Substitutions in a minibinder against the AP complex subunit sigma

The target was the eukaryotic AP complex subunit sigma: MGIRFVLMVNKQGQTRLAQYYEYLTLEERRALEGEIVRKCLARNEQQCSFVEHRNYKIVYRRYASLFFLVGVDNEENELAILEFIHLLVETMDRHFGNVCELDIMFHLEKAHFMLEEMVMNGCVVETSKANILAPIQLMEKAS

The starting minibinder had this sequence: ESERRRELRRMLESALAMARGYGGIEYLYAMDPVADFFDRDPPTEDEMELALEYKREAKRILNQ

Predicted structure:
Amino acid sequence: MGIRFVLMVNKQGQTRLAQYYEYLTLEERRALEGEIVRKCLARNEQQCSFVEHRNYKIVYRRYASLFFLVGVDNEENELAILEFIHLLVETMDRHFGNVCELDIMFHLEKAHFMLEEMVMNGCVVETSKANILAPIQLMEKAS
Amino acid sequence: ESERRRELRRMLESALAMARGYGGIEYLYAMDPVADFFDRDPPTEDEMELALEYKREAKRILNQ
């Protein structure tokens, strides 16, 4: 079953990117995001990189002023999810250069495309940064 | 140039100075005020272009 959602939020708890792999209404999404963001952002960097919430395990990692929060099944391996977060950050960093919050705000469609190349139905299906980015790079050259 | 655009430019220049004098992580933290600025008042197209211009220069510096 694997990944149920991926969130990218800033230090003030504002969502910059949200991708869900299960159906939730907008109201359910807002409630869930508010609760898990409050839990994760209240923790200091010395605490462990995951927290349990309802039926989810939330694995999170800070990258400068951005927080990546990934909700997974309780059976999922946290270390594998931390590696996924690392891959996502490195892929974004390779494309944007020292990826920051503004890159996501100004290029949300590209950030979603990267996630869509990496994850299908909650499963990581692509781990090559070059393969993830190739379609984006081809579209930019064709313009 | 409006006071708002001048303030934005000042913050972008400060972040660029951090990229020149220190490095990528210091640059990223120096961009926090810019993000806060746009959260209070969403950017215009001209402001987005200005910020992206500064980002391109920061990338050049940090990828040396």
């Amino acid at each position: 079953m694997g990944i149920r959602f991926v969130l990218m939020v800033n230090k003030q708890g504002q969502t910059r990117l949200a991708q869900y792999y299960e159906y939730l209404t907008l109201e359910e999404r807002r409630a869930l995001e508010g609760e898990i963001v409050r839990k994760c952002l209240a923790r200091n960097e010395q605490q462990c990189s995951f927290v349990e919430h309802r039926n989810y395990k939330i694995v999170y990692r800070r990258y400068a002023s951005l927080f990546f929060l990934v909700g997974v099944d309780n059976e999922e391996n946290e270390l594998a999810i931390l590696e996924f977060i690392h891959l996502l950050v490195e892929t974004m960093d390779r494309h944007f250069g020292n990826v920051c919050e503004l890159d996501i705000m100004f290029h949300l469609e590209k950030a979603h495309f990267m996630l869509e190349e990496m994850v299908m139905n909650g499963c990581v299906v692509e781990t090559s940064k070059a393969n993830i980015l190739a379609p984006i790079q081809l579209m930019e050259k064709a313009s | 140039e409006s006071e708002r655009r001048r303030e934005l430019r000042r913050m972008l220049e400060s972040a660029l100075a951090m990229a020149r004098g220190y490095g990528g992580i210091e640059y990223l933290y120096a961009m926090d005020p810019v993000a806060d600025f746009f959260d209070r008042d969403p950017p215009t197209e001209d402001e987005m272009e200005l910020a992206l211009e500064y980002k391109r220069e920061a990338k050049r510096i940090l990828n040396q």

All structures and outcomes described here came from computation, and none was measured in an experiment.

The first candidate carried M48L, in the binder's third helix, and was predicted to bind far more weakly than the starting design. Met48 had rested against the target's Phe106, but with leucine the binder could not be placed reliably on the target. Both side chains are hydrophobic, so the shorter, branched leucine may have lacked the necessary reach or flexibility.

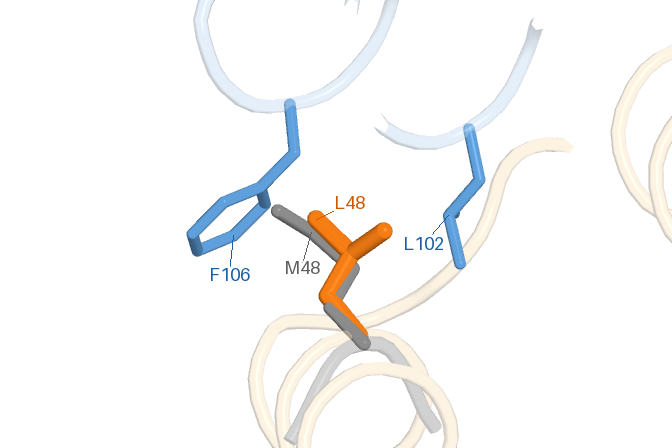
M48L beside target Leu102 and Phe106, with the old side chain in gray, the new one in orange and target residues in blue. Dashes in these pictures mark polar contacts in a single prediction; the text follows the consensus of the predictions, so the two can differ.

L28H, in the binder's second helix, gave a much lower predicted affinity. Leu28 had touched target Tyr63, Ala64, Asn98 and Cys100, whereas histidine kept only Ala64 and Cys100. A rigid, polar ring probably followed this surface less well than an aliphatic chain did.

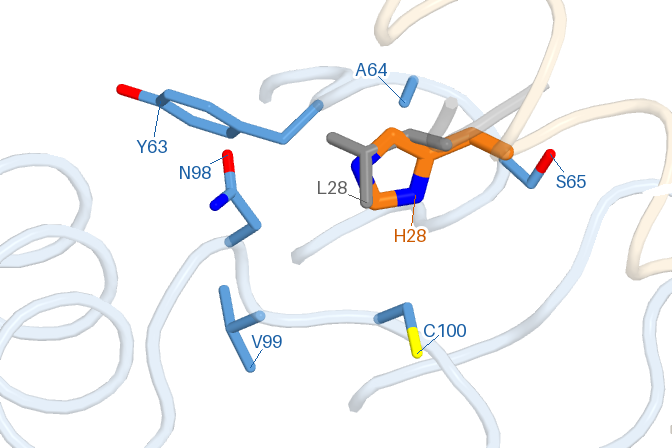
L28H with target Tyr63, Ala64, Asn98 and Cys100.

One helical turn along, D32S was predicted to diminish binding sharply. Asp32 had formed a salt bridge with target Lys11 and a hydrogen bond to target Ser65. Serine instead bonded to target Glu101, apparently a poor exchange for the interactions of a charged carboxylate.

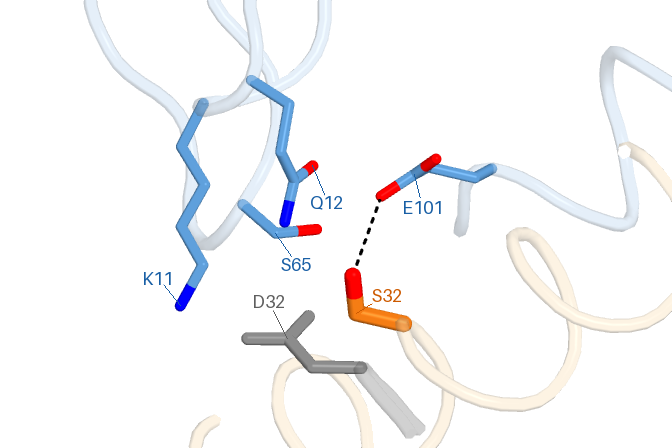
D32S with target Lys11, Ser65 and Glu101.

With K55V, in the third helix, the binder was predicted to bind worse. Lys55 had hydrogen-bonded to the backbone of target Gly97 and Asn98 and paired with target Asp103, while valine only grazed target Leu102 and Asp103. Binder Lys59 took over the salt bridge, and binder Leu28 lost touch with Asn98. Valine seemed too short to replace the lost polar bonds with useful packing.

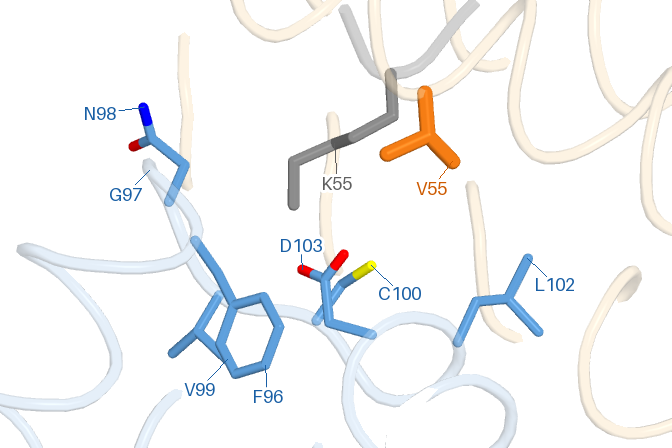
K55V with target Gly97, Asn98, Leu102 and Asp103.

Predicted affinity was far lower for V34T, in the second helix. Val34 had lain against target Leu102, and the threonine variant yielded no dependable model of the complex. Threonine has nearly the shape of valine but trades a methyl for a hydroxyl, which suggested that this spot needed to stay nonpolar. The starting design remained the best design so far.

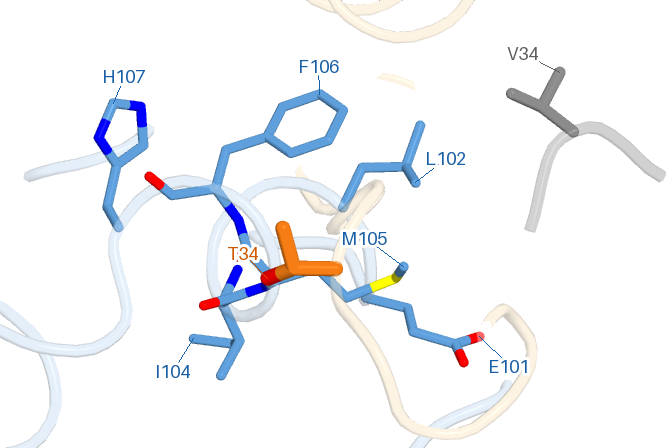
V34T laid onto the earlier design's pose, near target Leu102, Met105 and Phe106.

M48R was predicted to boost binding. Arginine kept the contact that methionine had made with target Phe106 and added a hydrogen bond to that residue's backbone. Its long, flexible stem could presumably lie along the ring as methionine had, while its tip supplied a donor that methionine lacks. This candidate became the best design so far, and Arg48 was carried forward.

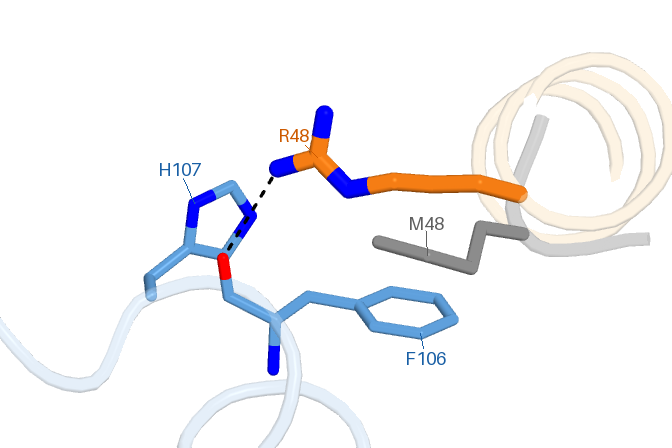
M48R with target Phe106 and His107.

On that background, L28K left predicted affinity about the same and was not kept. Lysine preserved the contacts with target Ala64 and Asn98, gave up Tyr63 and Cys100, and reached target Asp93 to form a salt bridge. Elsewhere, binder Met31 met Cys100, and binder Asp39 came near the like charge of target Glu101. The flexible carbon chain of lysine may have imitated leucine in a way that histidine could not.

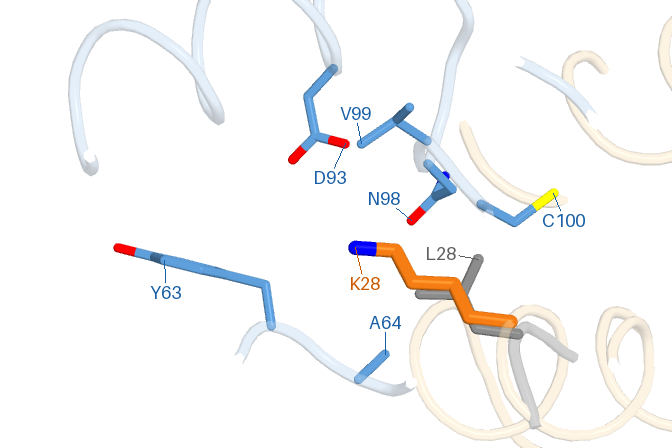
L28K with target Ala64, Asp93, Asn98 and Cys100.

The R48F candidate was predicted to bind far worse than the best design so far. Where arginine had both touched and hydrogen-bonded to target Phe106, phenylalanine left the binder without a trustworthy placement. Pairing two aromatic rings can look attractive, but a rigid ring with no hydrogen-bond donor appeared ill suited to this position.

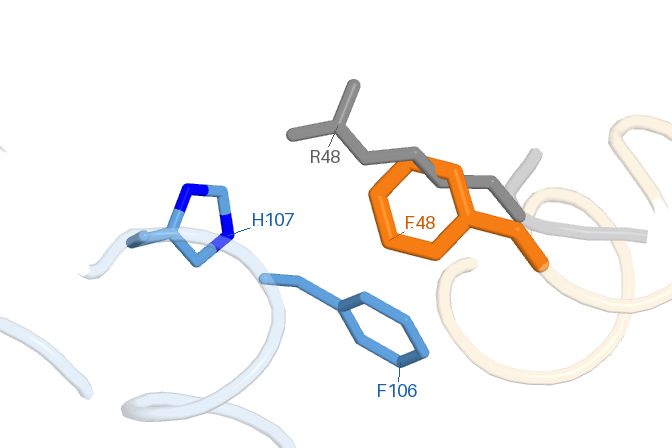
R48F with target Phe106 and His107.

L52E, in the third helix, made no appreciable difference to predicted binding. Glutamate leaned on target Phe106 as leucine had and added a hydrogen bond to target His107. Binder Asp39 also gained a hydrogen bond to target Gln14, and binder Lys55 settled against target Asp103. The added contacts brought no net gain, perhaps because taking a carboxylate out of water has a cost, and Leu52 stayed.

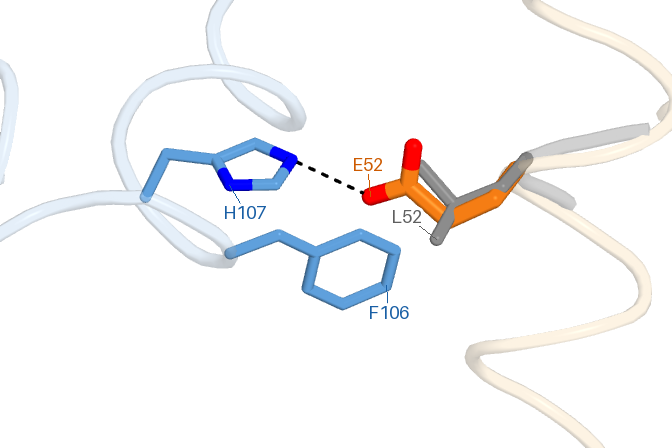
L52E with target Phe106 and His107.

For K55Q, predicted affinity was much lower. Glutamine made a hydrogen bond to target Asp103 in place of lysine's salt bridge and lost the bonds to the backbone of target Gly97 and Asn98. Binder Lys59 picked up polar bonds to Gly97 and Asp103, while binder Asp39 drew close to the negative target Glu101. Glutamine may have weakened the polar network without offering hydrophobic contact in return.

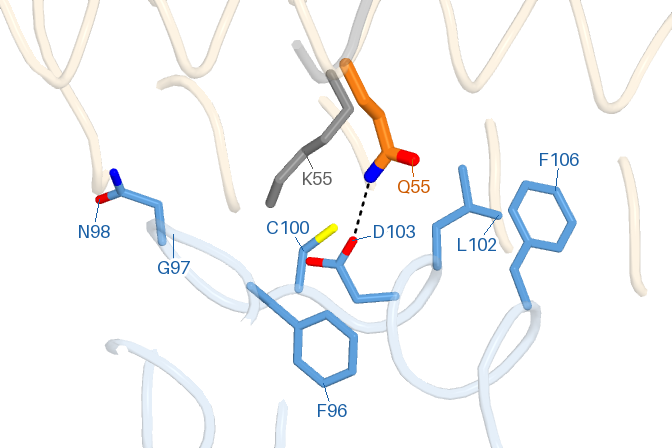
K55Q with target Gly97, Asn98 and Asp103.

The substitution A51I, also in the third helix, was predicted to diminish binding. Isoleucine touched target Phe106 just as alanine had, but binder Phe38 lost its hold on target Leu102 and Phe106, although binder Ala35 gained contact with Leu102. The larger side chain probably crowded Phe38 away, so that the cost showed up at a different residue.

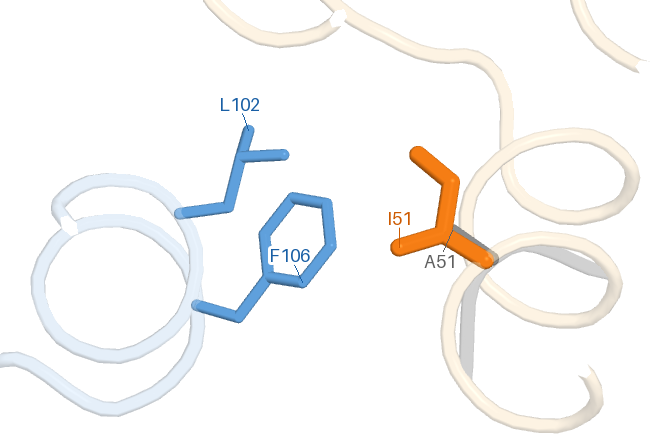
A51I with target Leu102 and Phe106.

A candidate with D32Y was predicted to bind much more weakly. The bonds from aspartate to target Lys11 and Ser65 disappeared, and tyrosine found no lasting partner. Binder Ile25 also parted from target Ala64, and binder Val34 from target Leu102, suggesting that the bulky ring disturbed the seating of the second helix.

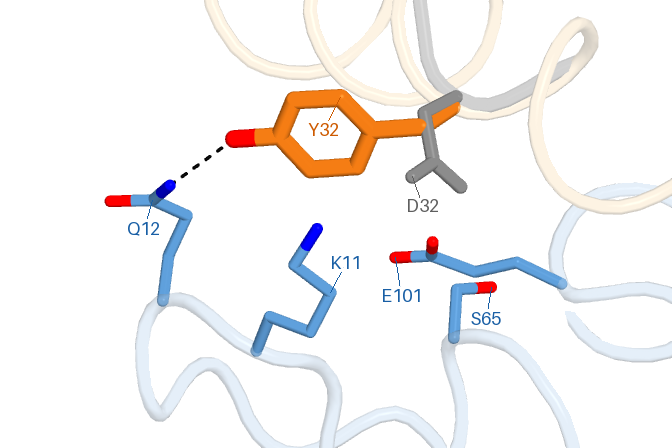
D32Y with target Lys11, Ser65 and Glu101.

D39K reversed a charge on the second helix, and predicted affinity was far lower. Asp39 had formed a salt bridge with target Arg16. Lysine bonded to target Gln14 and paired with target Glu101, but it also lay against Arg16, placing positive charges together. Turning that attraction into repulsion likely outweighed the new bonds.

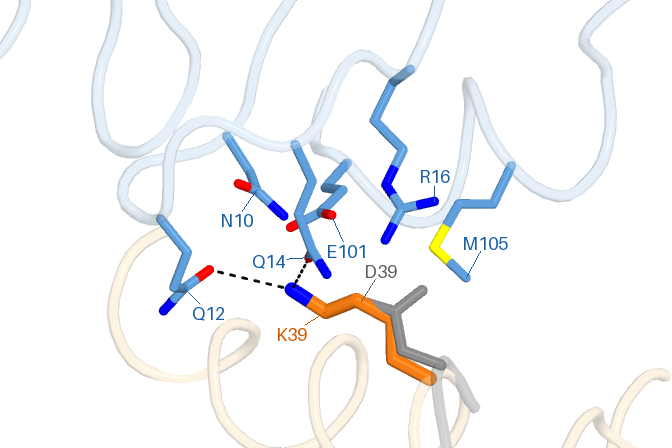
D39K with target Gln14, Arg16 and Glu101.

With K55M, the binder was predicted to bind more tightly. Methionine gave up lysine's polar bonds and nestled against target Leu102, Asp103 and Phe106. Binder Lys59 took up the salt bridge to Asp103, and Pro43, in a binder loop, lost contact with Phe106. Lys59 had made the same bridge in the valine and glutamine variants, so the gain more plausibly came from a long, nonpolar side chain reaching Leu102 and Phe106. Met55 joined Arg48 in the best design so far.

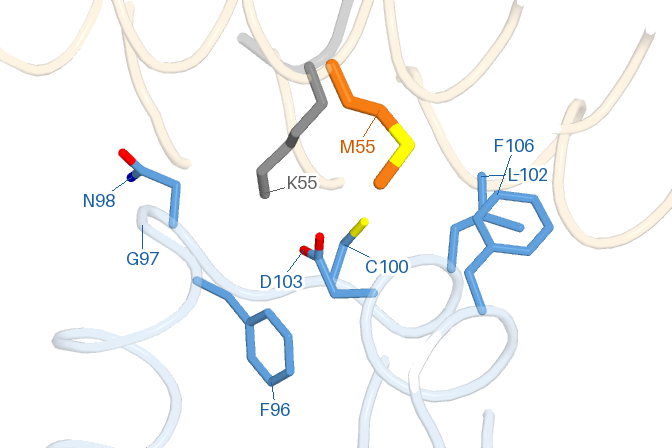
K55M with target Leu102, Asp103 and Phe106.

R48F, now in the presence of Met55, was predicted to diminish binding greatly. Arginine's grip on the ring and backbone of target Phe106 again gave way to a complex that could not be modelled with confidence. The added packing from Met55 apparently could not compensate.

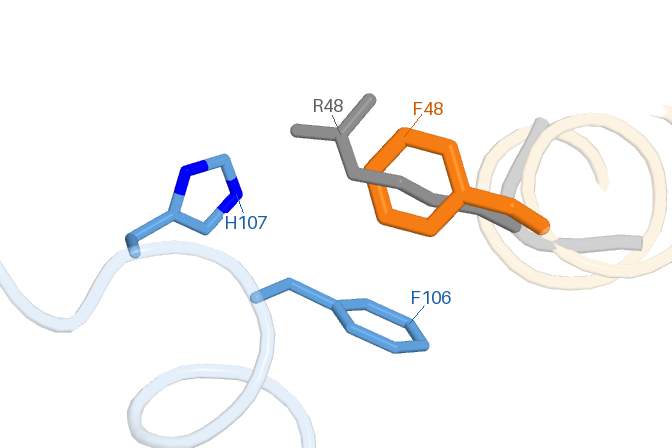
R48F beside target Phe106 and His107.

D32S was also tried on this background, and its predicted affinity was lower, though the drop was less severe than before. Serine lost the salt bridge to target Lys11 and only brushed target Ser65 and Glu101. Binder Ile25 left target Ala64, binder Met31 met target Cys100, and binder Asp36 approached the like charge of Glu101. Asp32 had itself sat near Glu101, but its bonds seemed to be worth that repulsion.

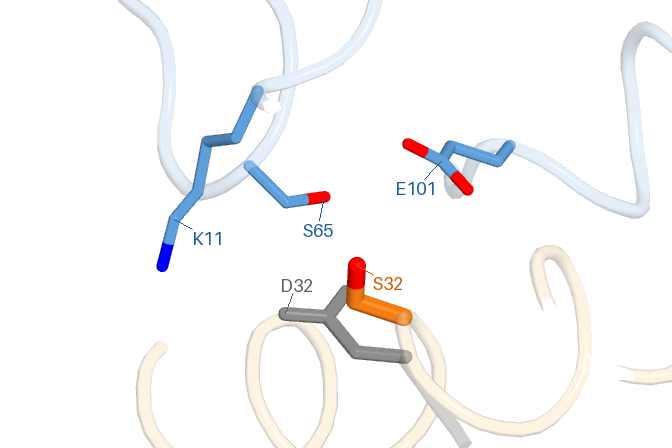
D32S beside target Lys11, Ser65 and Glu101.

Combined with Arg48 and Met55, L28K was predicted to bind about as well as the best design so far. Lysine retained target Ala64 and Asn98 and lost Cys100, this time with no salt bridge to target Asp93. Binder Asn63 gained a hydrogen bond to Asn98, and binder Asp39 neared target Glu101. The tolerance for lysine therefore seemed to rest on its packing more than its charge. Leu28 was retained.

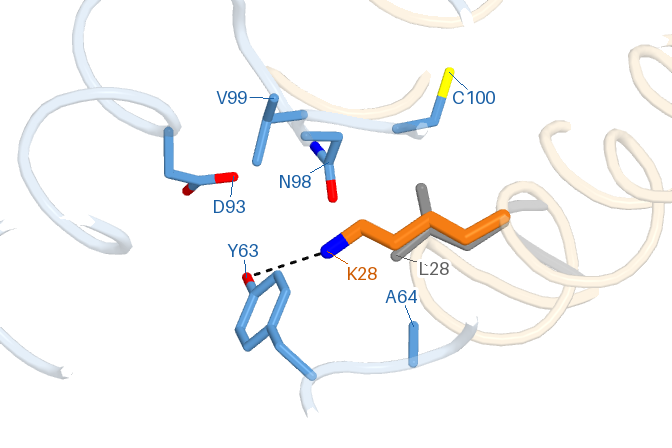
L28K beside target Ala64, Asn98 and Cys100.

A51E gave a far lower predicted affinity. Alanine had fitted against target Phe106, whereas glutamate produced no reliable bound arrangement. Taken with the isoleucine result, this suggested a tight, nonpolar space in which extra bulk was costly and a charge more so.

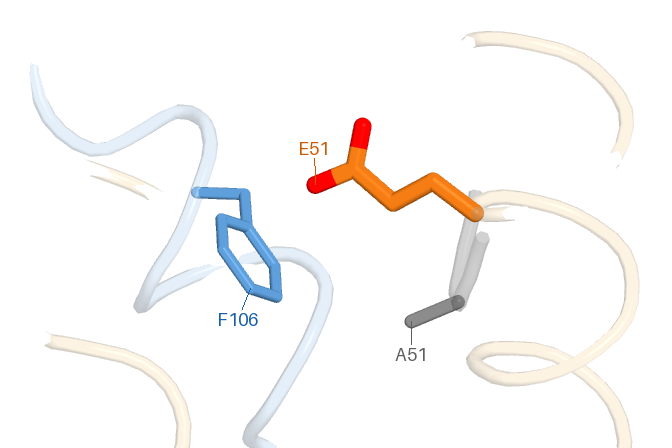
A51E with target Phe106.

The D32Q candidate was predicted to bind much worse. Glutamine made only glancing contact with target Lys11, Gln12, Ser65 and Glu101, and binder Ile25 again came away from target Ala64. Like serine and tyrosine, the neutral amide apparently could not stand in for a short carboxylate bonded to Lys11 and Ser65.

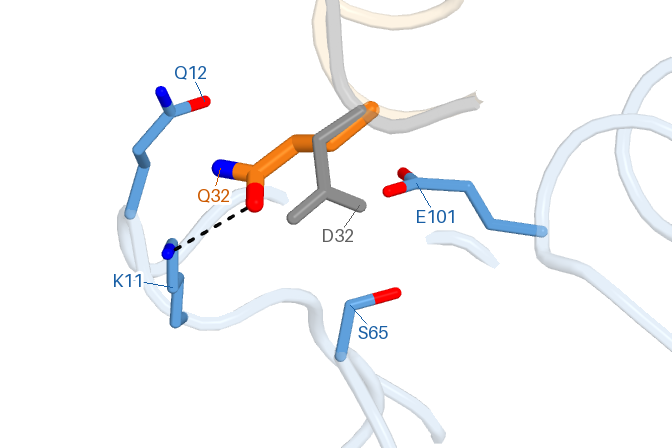
D32Q with target Lys11, Gln12, Ser65 and Glu101.

The best design overall carried M48R and K55M. It had a confidently modelled interface and was predicted to bind far more tightly than the starting design.

Its sequence was: ESERRRELRRMLESALAMARGYGGIEYLYAMDPVADFFDRDPPTEDERELALEYMREAKRILNQ

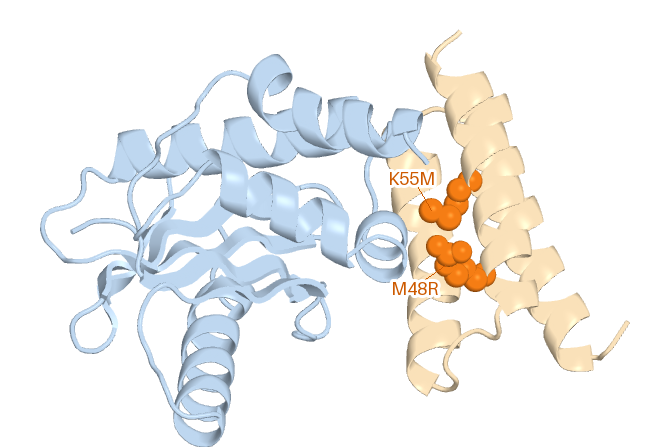
The whole final complex, with the target in pale blue, the binder in pale orange and the side chains changed by M48R and K55M as orange spheres.

Taken together, the predictions favored a binder whose second and third helices surrounded target Leu102 and Phe106 with well-fitted side chains. On the binder, that meant a nonpolar Val34, a small Ala51 that left room for Phe38, and a long, hydrophobic methionine at position 55, with Lys59 pairing with target Asp103. Position 48 did best with arginine, which could lie along Phe106 and also bond to its backbone. Beside this patch, the predictions favored binder Asp32 facing target Lys11 and Ser65, and binder Asp39 facing target Arg16.

Binder positions 28 and 52 were more forgiving: the first accepted lysine, which still touched target Ala64 and Asn98, and the second accepted glutamate, which still touched target Phe106. The predictions argued against leucine or phenylalanine at 48, valine or glutamine at 55, bulk or charge at 51, histidine at 28, threonine at 34, neutral replacements at 32 and a positive charge at 39.